Client: The target is aldoketomutase from a Poribacteria bacterium: MAVFLHTRVRVSDLDNSINWYCDHLGFKVKSRSDKSPAGNQIVHLELPGNAHTLELTYSPDYDLQVQEDLMHFAIGVPDLVEFCDVLEKAGLEIWPDEWRKQFTTGGMKMAFITDPDGYEVELLERKDAAGDQLDVLKES

The starting minibinder is: QSVRMALRKWLYVAEFYYEYSDNATEDLREEIAELQKKVNKIIAENDLSQAQTVIDELKAVIESLN

Computed backbone of the complex, before any changes:
Amino acid sequence: MAVFLHTRVRVSDLDNSINWYCDHLGFKVKSRSDKSPAGNQIVHLELPGNAHTLELTYSPDYDLQVQEDLMHFAIGVPDLVEFCDVLEKAGLEIWPDEWRKQFTTGGMKMAFITDPDGYEVELLERKDAAGDQLDVLKES
Amino acid sequence: QSVRMALRKWLYVAEFYYEYSDNATEDLREEIAELQKKVNKIIAENDLSQAQTVIDELKAVIESLN
């Protein structure tokens, strides 16, 4: 029986990306490694309640180009209107621009945000998601 | 965000709504298929002059599926 352990992505500024995912999406640092002689660094980020980790990797001489529409992550949250309102107040752009009208007038609740390198993150509403993610964002 | 990403995202949303909507019809399926061809052509030719028109058509399909 297989287990999906992590997804690995390259980032251009490791601390900036750590802060972005932790501050806005409620990730926590699970482990960090910087023992590479070439200066490569790896961080595993975890969301509480999930065994799968997001692995961020940085290489100092790598010219990162994130291709549009190649992939995205999807994160489920219990109250998408409240979650997106917090993100917008923190300065993030929420796609689509009319999300507030769409979500409050009976339209499907779905949004995208973009991480510092251009990776897209889809936000979907899941009533059974842990409600303490908003508290983590407020405290971070 | 680029206009190309907006085209791709609105197409993704239209297909997502179609799959899960109780209002899905064969006419709407065909319209989405035609809109996908328009999106692909705009991106392949890098001619964004019709991009907003296609986005507006995608939004209308999404509203019909809502």

Where do they meet?

Consultant: The binder's first helix lies across target strands bearing His72, Phe112, Glu120 and Glu122. Surrounding loops supply acidic Glu68 and Asp69 and nonpolar Trp95, Met108 and Met110. Every structure and outcome here is computed, not measured.

Client: The starting design is the current lead. Does a trial of Arg4Lys with Val13Phe give a better binder?

Consultant: No, they are predicted to be on par, so neither edit is kept. In the first helix, Lys4 loses arginine's salt bridge to the target's Glu68, while Phe13 adds the target's Gln102 and Met108 to valine's partners, Trp95 and Met110. A loss and a gain may cancel.

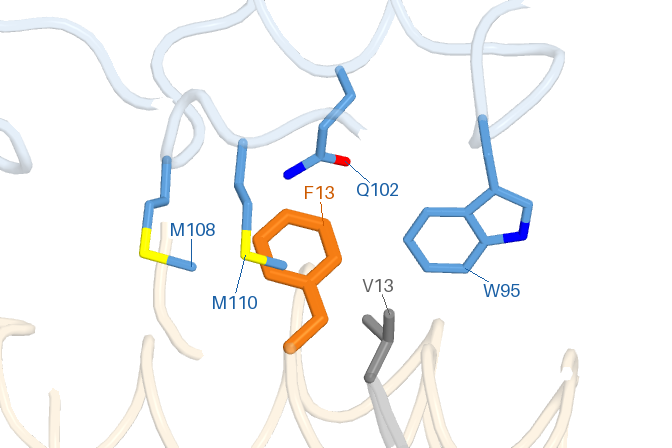
Val13Phe near Trp95, Gln102, Met108 and Met110, with the old side chain gray, the new one orange and target residues blue. Throughout, dashed lines are the polar contacts of just the one model drawn; the description keeps to bonds found in a majority of the models.

Client: Does the Lys9Ala variant hold the target more tightly?

Consultant: Seemingly not; its predicted grip stays similar. Lys9 touches the target's Trp95 and Phe112 and pairs with Glu120. Alanine touches only Trp95 and Pro96, and the binder shifts, bringing its Ser2 and Met5 against Trp95, which may compensate.

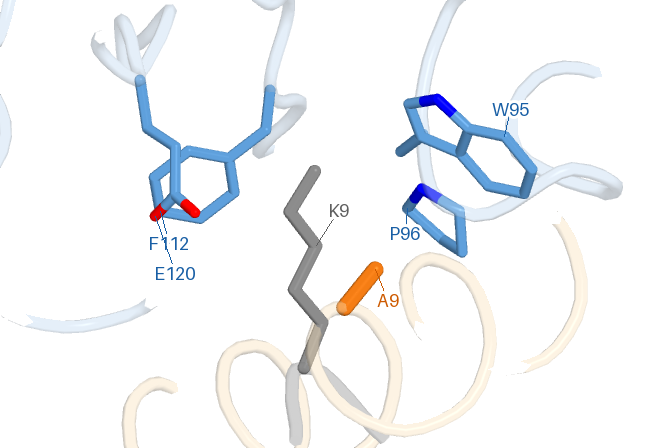
Lys9Ala with the target's Trp95, Pro96, Phe112 and Glu120.

Client: Is complex formation favored by Trp10Met with Tyr17Ile?

Consultant: Disfavored, in the prediction, with no reliable placement of the binder. Trp10 rests against the target's Trp95 and Pro96, while Tyr17 touches Met108 and hydrogen-bonds to its backbone. Both rings go, so either loss could matter.

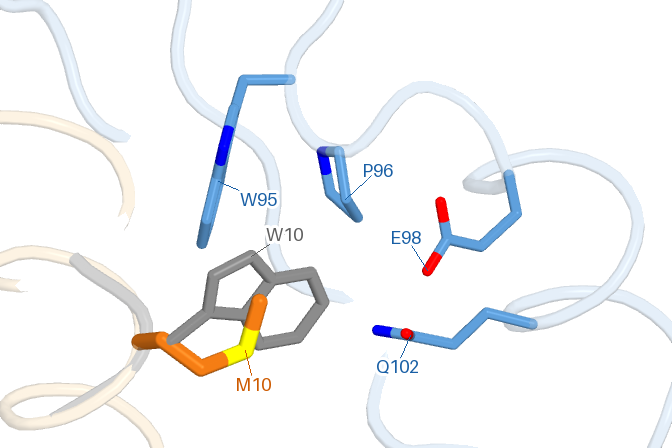
Trp10Met, laid onto the earlier pose, near the target's Trp95 and Pro96.

Client: Does Lys9Pro with Tyr12Ile make a better binder?

Consultant: No, a poorer one is predicted, and its position is uncertain. Tyr12 nestles against the target's His72, Met110 and Phe112 and hydrogen-bonds to Glu122, a bond isoleucine cannot make. Proline may also distort the first helix.

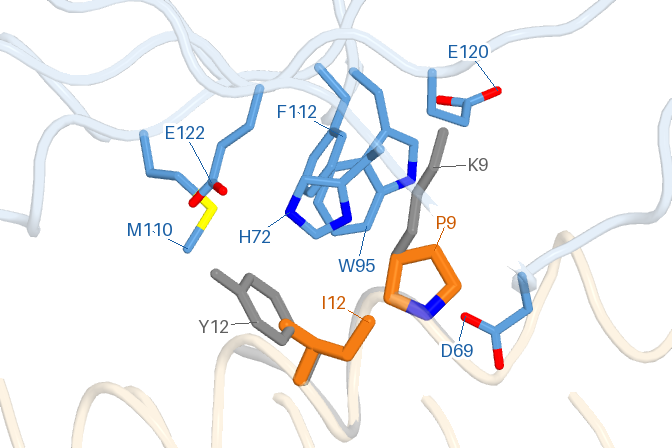
Lys9Pro and Tyr12Ile, laid onto the earlier pose, near the target's His72, Phe112, Glu120 and Glu122.

Client: Does Ser2Tyr tighten the hold?

Consultant: Seemingly not; the modelled grip loosens and no clear pose emerges. Ser2, in the binder's opening loop, hydrogen-bonds to the target's Glu68. Tyrosine may be too bulky to do the same.

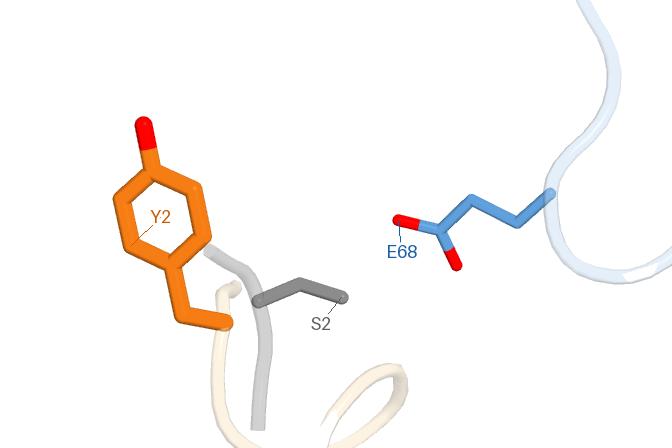
Ser2Tyr, laid onto the earlier pose, beside the target's Glu68.

Client: Is complex formation favored or disfavored by Lys59Arg?

Consultant: Neither; it is predicted to be about the same. Both side chains form a salt bridge from the third helix to the target's Glu98, so either positive group seems to serve.

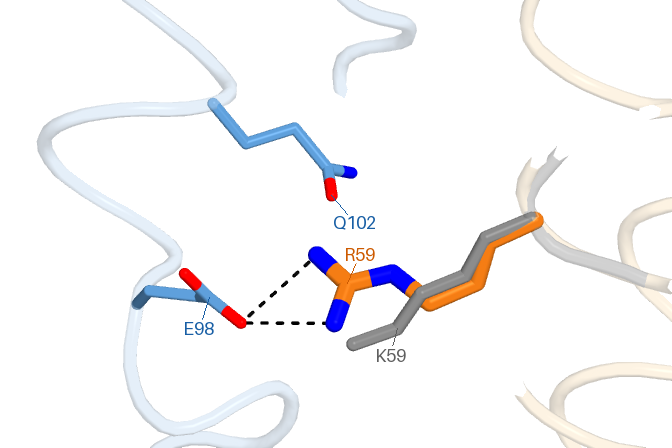
Lys59Arg near the target's Glu98 and Gln102, with the old binder laid onto the new pose.

Client: Is the Tyr12Asp version a better binder?

Consultant: No, it is predicted to be poorer, with no dependable pose. Aspartate removes the ring against the target's Met110 and Phe112 and brings negative charge toward Glu122. Both plausibly hurt.

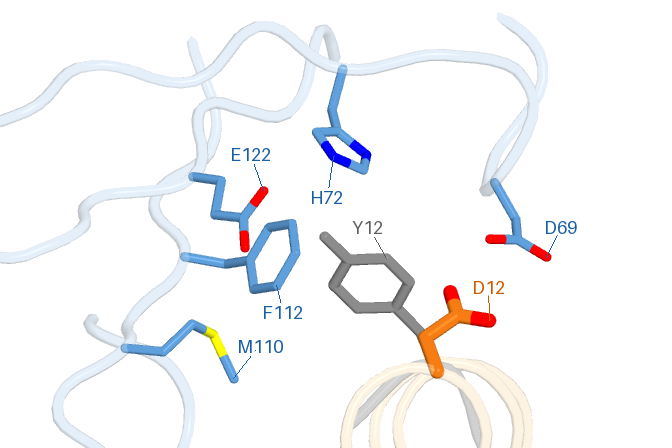
Tyr12Asp among the target's His72, Met110, Phe112 and Glu122.

Client: Does Arg8Glu with Tyr12Gln hold on more tightly?

Consultant: Seemingly not; the predicted grip loosens greatly, and the placement is unreliable. In the first helix, Arg8 forms a salt bridge with the target's Asp69, which glutamate would probably repel. Gln12 also lacks tyrosine's ring, so the blame may be shared.

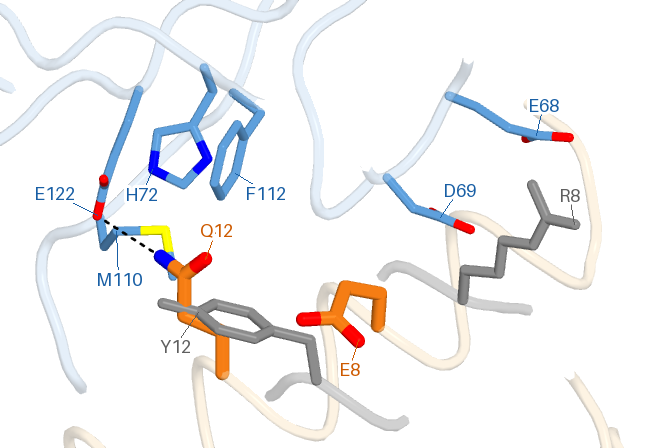
Arg8Glu and Tyr12Gln near the target's Asp69, His72, Phe112 and Glu122.

Client: Do Tyr12Lys and Phe16Trp favor complex formation?

Consultant: They disfavor it in the prediction, leaving the pose unresolved. Lysine could pair with the target's Glu122 but lacks tyrosine's flat face. Tryptophan may crowd the target's Met108 and Met110, where Phe16 sits.

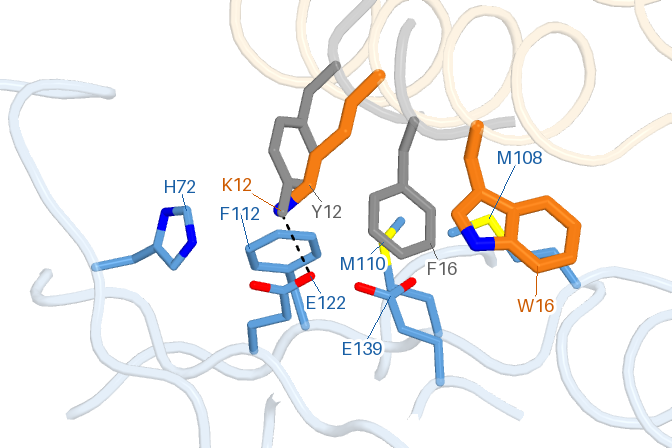
Tyr12Lys and Phe16Trp near the target's Met108, Met110, Phe112 and Glu122.

Client: Do Met5Arg, Lys9Gln and Trp10Ala together make a better binder?

Consultant: No, a poorer one is predicted, without a trustworthy pose. Met5 lies along the target's Glu68, Asp69 and Glu120. Arginine might suit those acids, but the binder also gives up Lys9's charge and Trp10's ring, so the effects cannot be separated.

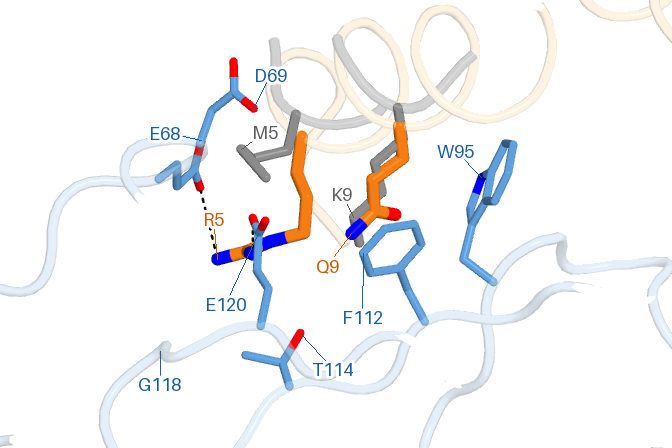
Met5Arg and Lys9Gln near the target's Glu68, Asp69, Trp95 and Glu120.

Client: Does Ala6Leu with Lys9Trp grip more tightly?

Consultant: Seemingly not; the computed grip loosens, with no convincing placement. Ala6 only grazes the target's Trp95, which Lys9 also touches. Enlarging both on neighboring helical turns may overcrowd that spot.

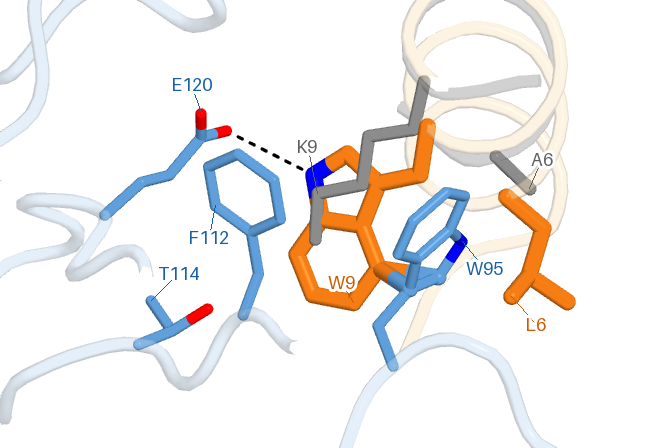
Ala6Leu and Lys9Trp near the target's Trp95, Phe112 and Glu120.

Client: Is complex formation favored by Gln1Leu?

Consultant: The prediction leaves it roughly unaffected. The binder's tip trades a hydrogen bond to the target's Thr114 for nonpolar contact with Trp95, apparently an even exchange. The starting design remains the current lead.

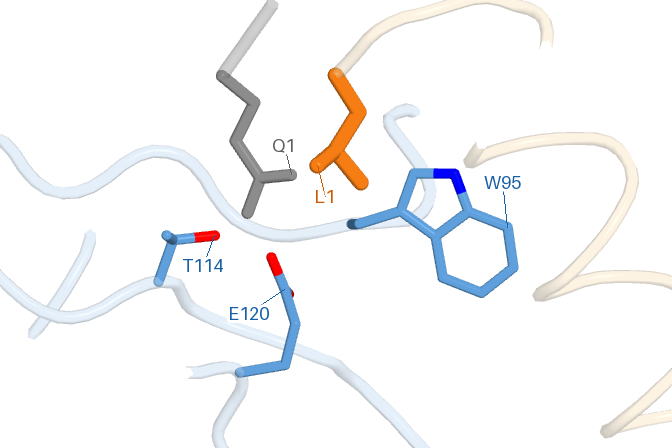
Gln1Leu with the target's Trp95, Thr114 and Glu120.

Client: Do Val13Phe, Tyr17Gln and Asn66Gln give a better binder?

Consultant: Yes, it is predicted to be better and becomes the current lead. Phe13 keeps valine's partners, the target's Trp95 and Met110, and Gln17 preserves the bond to Met108's backbone. At the binder's tail, Asn66 hardly reaches the target, whereas the longer Gln66 hydrogen-bonds to Gln102, Thr105 and Gly106's backbone. The binder's Phe16 also gains Leu124, and its Tyr20 gains Met108. The tail's new bonds may help, but no edit can take sole credit.

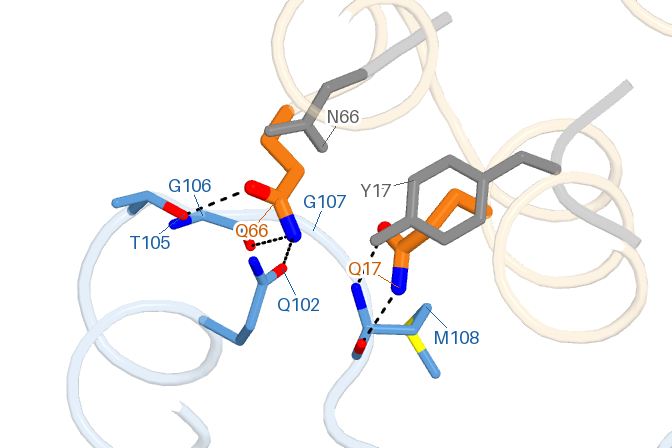
Asn66Gln and Tyr17Gln near the target's Gln102, Thr105, Gly106 and Met108.

Client: Do Arg8Ala, Phe13Lys and Phe16Ile tighten that lead's hold?

Consultant: Seemingly not; the predicted grip loosens and the binder shifts. Ala8 touches the target's Asp69 without a salt bridge. Lys13 leaves Trp95 and bonds to Met108's backbone, while Ile16 loses Leu124. Removing two rings from this nonpolar patch may contribute.

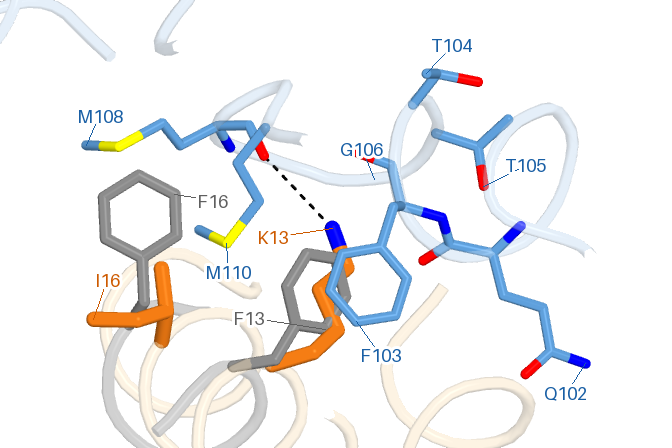
Phe13Lys and Phe16Ile near the target's Gln102, Met108 and Met110.

Client: Is complex formation favored or disfavored by Arg8Leu?

Consultant: Strongly favored, in the prediction, so this becomes the current lead. Leucine gives up the salt bridge but still touches the target's Asp69 and now reaches Leu70. The binder's Arg4 takes over pairing with Asp69 and bonds to Glu68's backbone, although its Lys59 loses Glu98. The binder probably benefits from gaining nonpolar contact while keeping a partner for Asp69.

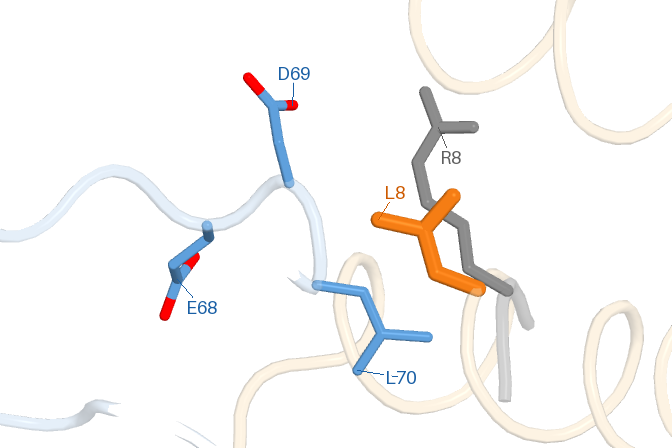
Arg8Leu beside the target's Glu68, Asp69 and Leu70.

Client: Do Tyr12Met, Phe13Leu and Gln17Lys make a better binder?

Consultant: No, a far poorer one is predicted. Met12 keeps the target's Met110 and Phe112 but loses Leu70 and tyrosine's hydrogen bonds to His72 and Glu122. Leu13 loses Gln102, and Lys17 bonds to the backbone of Gln102 and Gly106 instead of Met108. Losing tyrosine's bonds is one plausible cause among several.

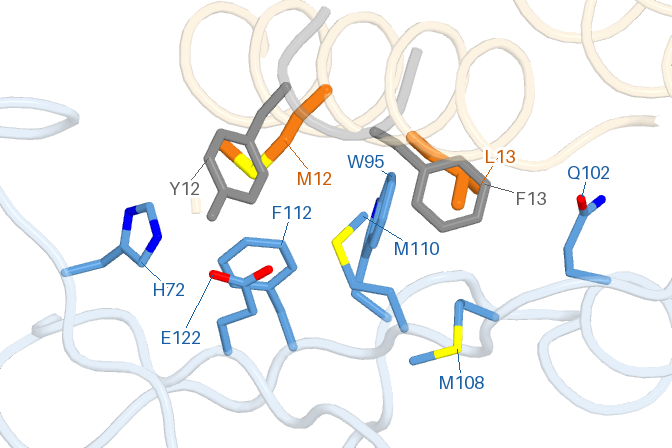
Tyr12Met and Phe13Leu near the target's His72, Trp95, Met110 and Glu122.

Client: Does Tyr20His with Gln66Lys hold on more tightly?

Consultant: Seemingly yes; the predicted grip tightens, and both edits enter the current lead. His20, in the first helix, touches the target's Met108 as tyrosine does. Lys66 keeps the bonds to Gln102 and Thr105 but swaps Gly106's backbone for Gln102's. Its positive charge may suit the carbonyls at that target helix's end, though neither edit is tested alone.

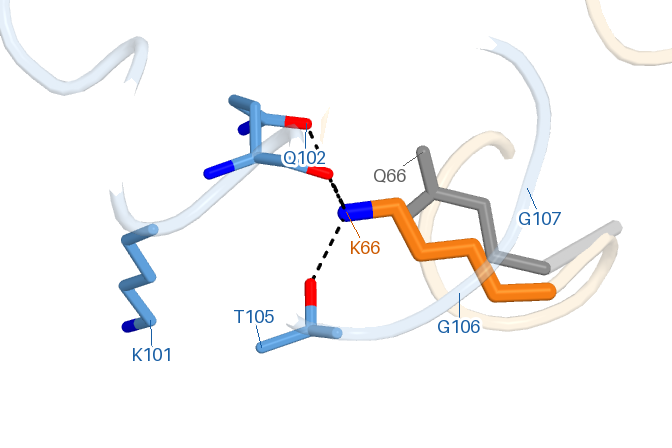
Gln66Lys near the target's Gln102, Thr105 and Gly106.

Client: Is complex formation favored by Phe13Leu alone?

Consultant: It is strongly disfavored in the prediction. Both side chains touch the target's Trp95 and Met110, so those contacts don't explain the drop. Farther away, the binder's Arg4 loses its hold on Glu68 and its Met5 loses Leu70, perhaps because the helix sits differently without the ring.

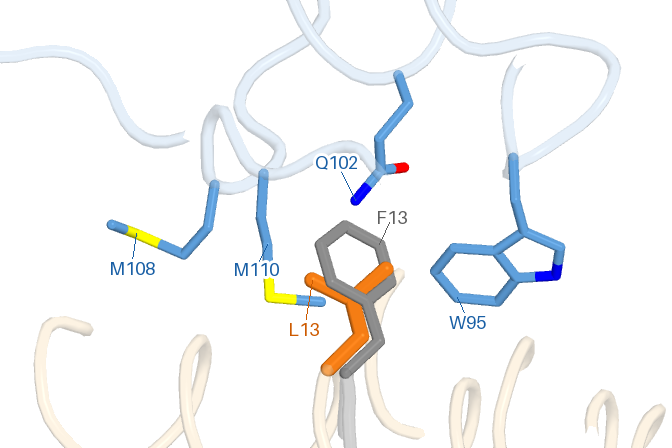
Phe13Leu with the target's Trp95, Gln102, Met108 and Met110.

Client: Which design is best overall?

Consultant: The one carrying Arg8Leu, Val13Phe, Tyr17Gln, Tyr20His and Asn66Lys. It is predicted to bind far better than the start, with a confidently modelled interface: QSVRMALLKWLYFAEFQYEHSDNATEDLREEIAELQKKVNKIIAENDLSQAQTVIDELKAVIESLK

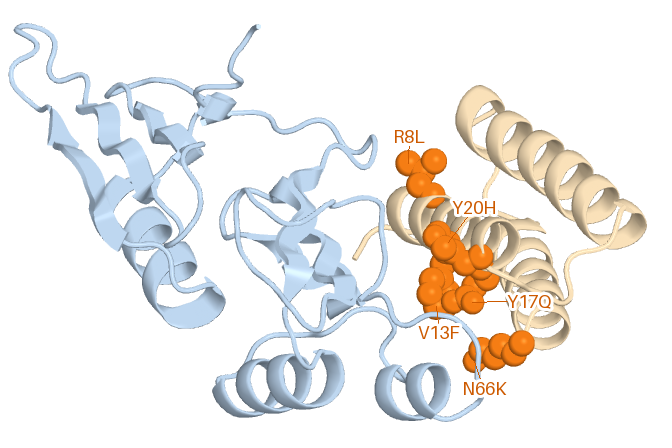
The final complex, with the target pale blue, the binder pale orange and side chains that differ from the start as orange spheres.

Client: What does this target want from a binder?

Consultant: The predictions favor an aromatic helix face. Binder Tyr12 supplies a ring against the target's Met110 and Phe112 and a hydroxyl for His72 and Glu122; every variant replacing it fares worse, though only aspartate is tested alone. Phe13 covers Trp95 and Met110, flanked by Trp10 and Phe16, which are only ever changed alongside other edits.

Near the acidic loop, they favor leucine at binder position 8, reaching the target's Leu70, with Arg4 pairing with Asp69 and a small, polar Ser2 bonding to Glu68. At the other end, they favor hydrogen-bond donors, Gln17 and Lys66, for the target's stretch from Gln102 to Met108. Binder positions 1 and 59 tolerate the swaps tried, and position 9 tolerates alanine.

The predictions argue against tyrosine at 2, aspartate at 12 and leucine at 13. Less certainly, they also discourage an acid at 8, proline at 9, and enlarging 6 and 9 together.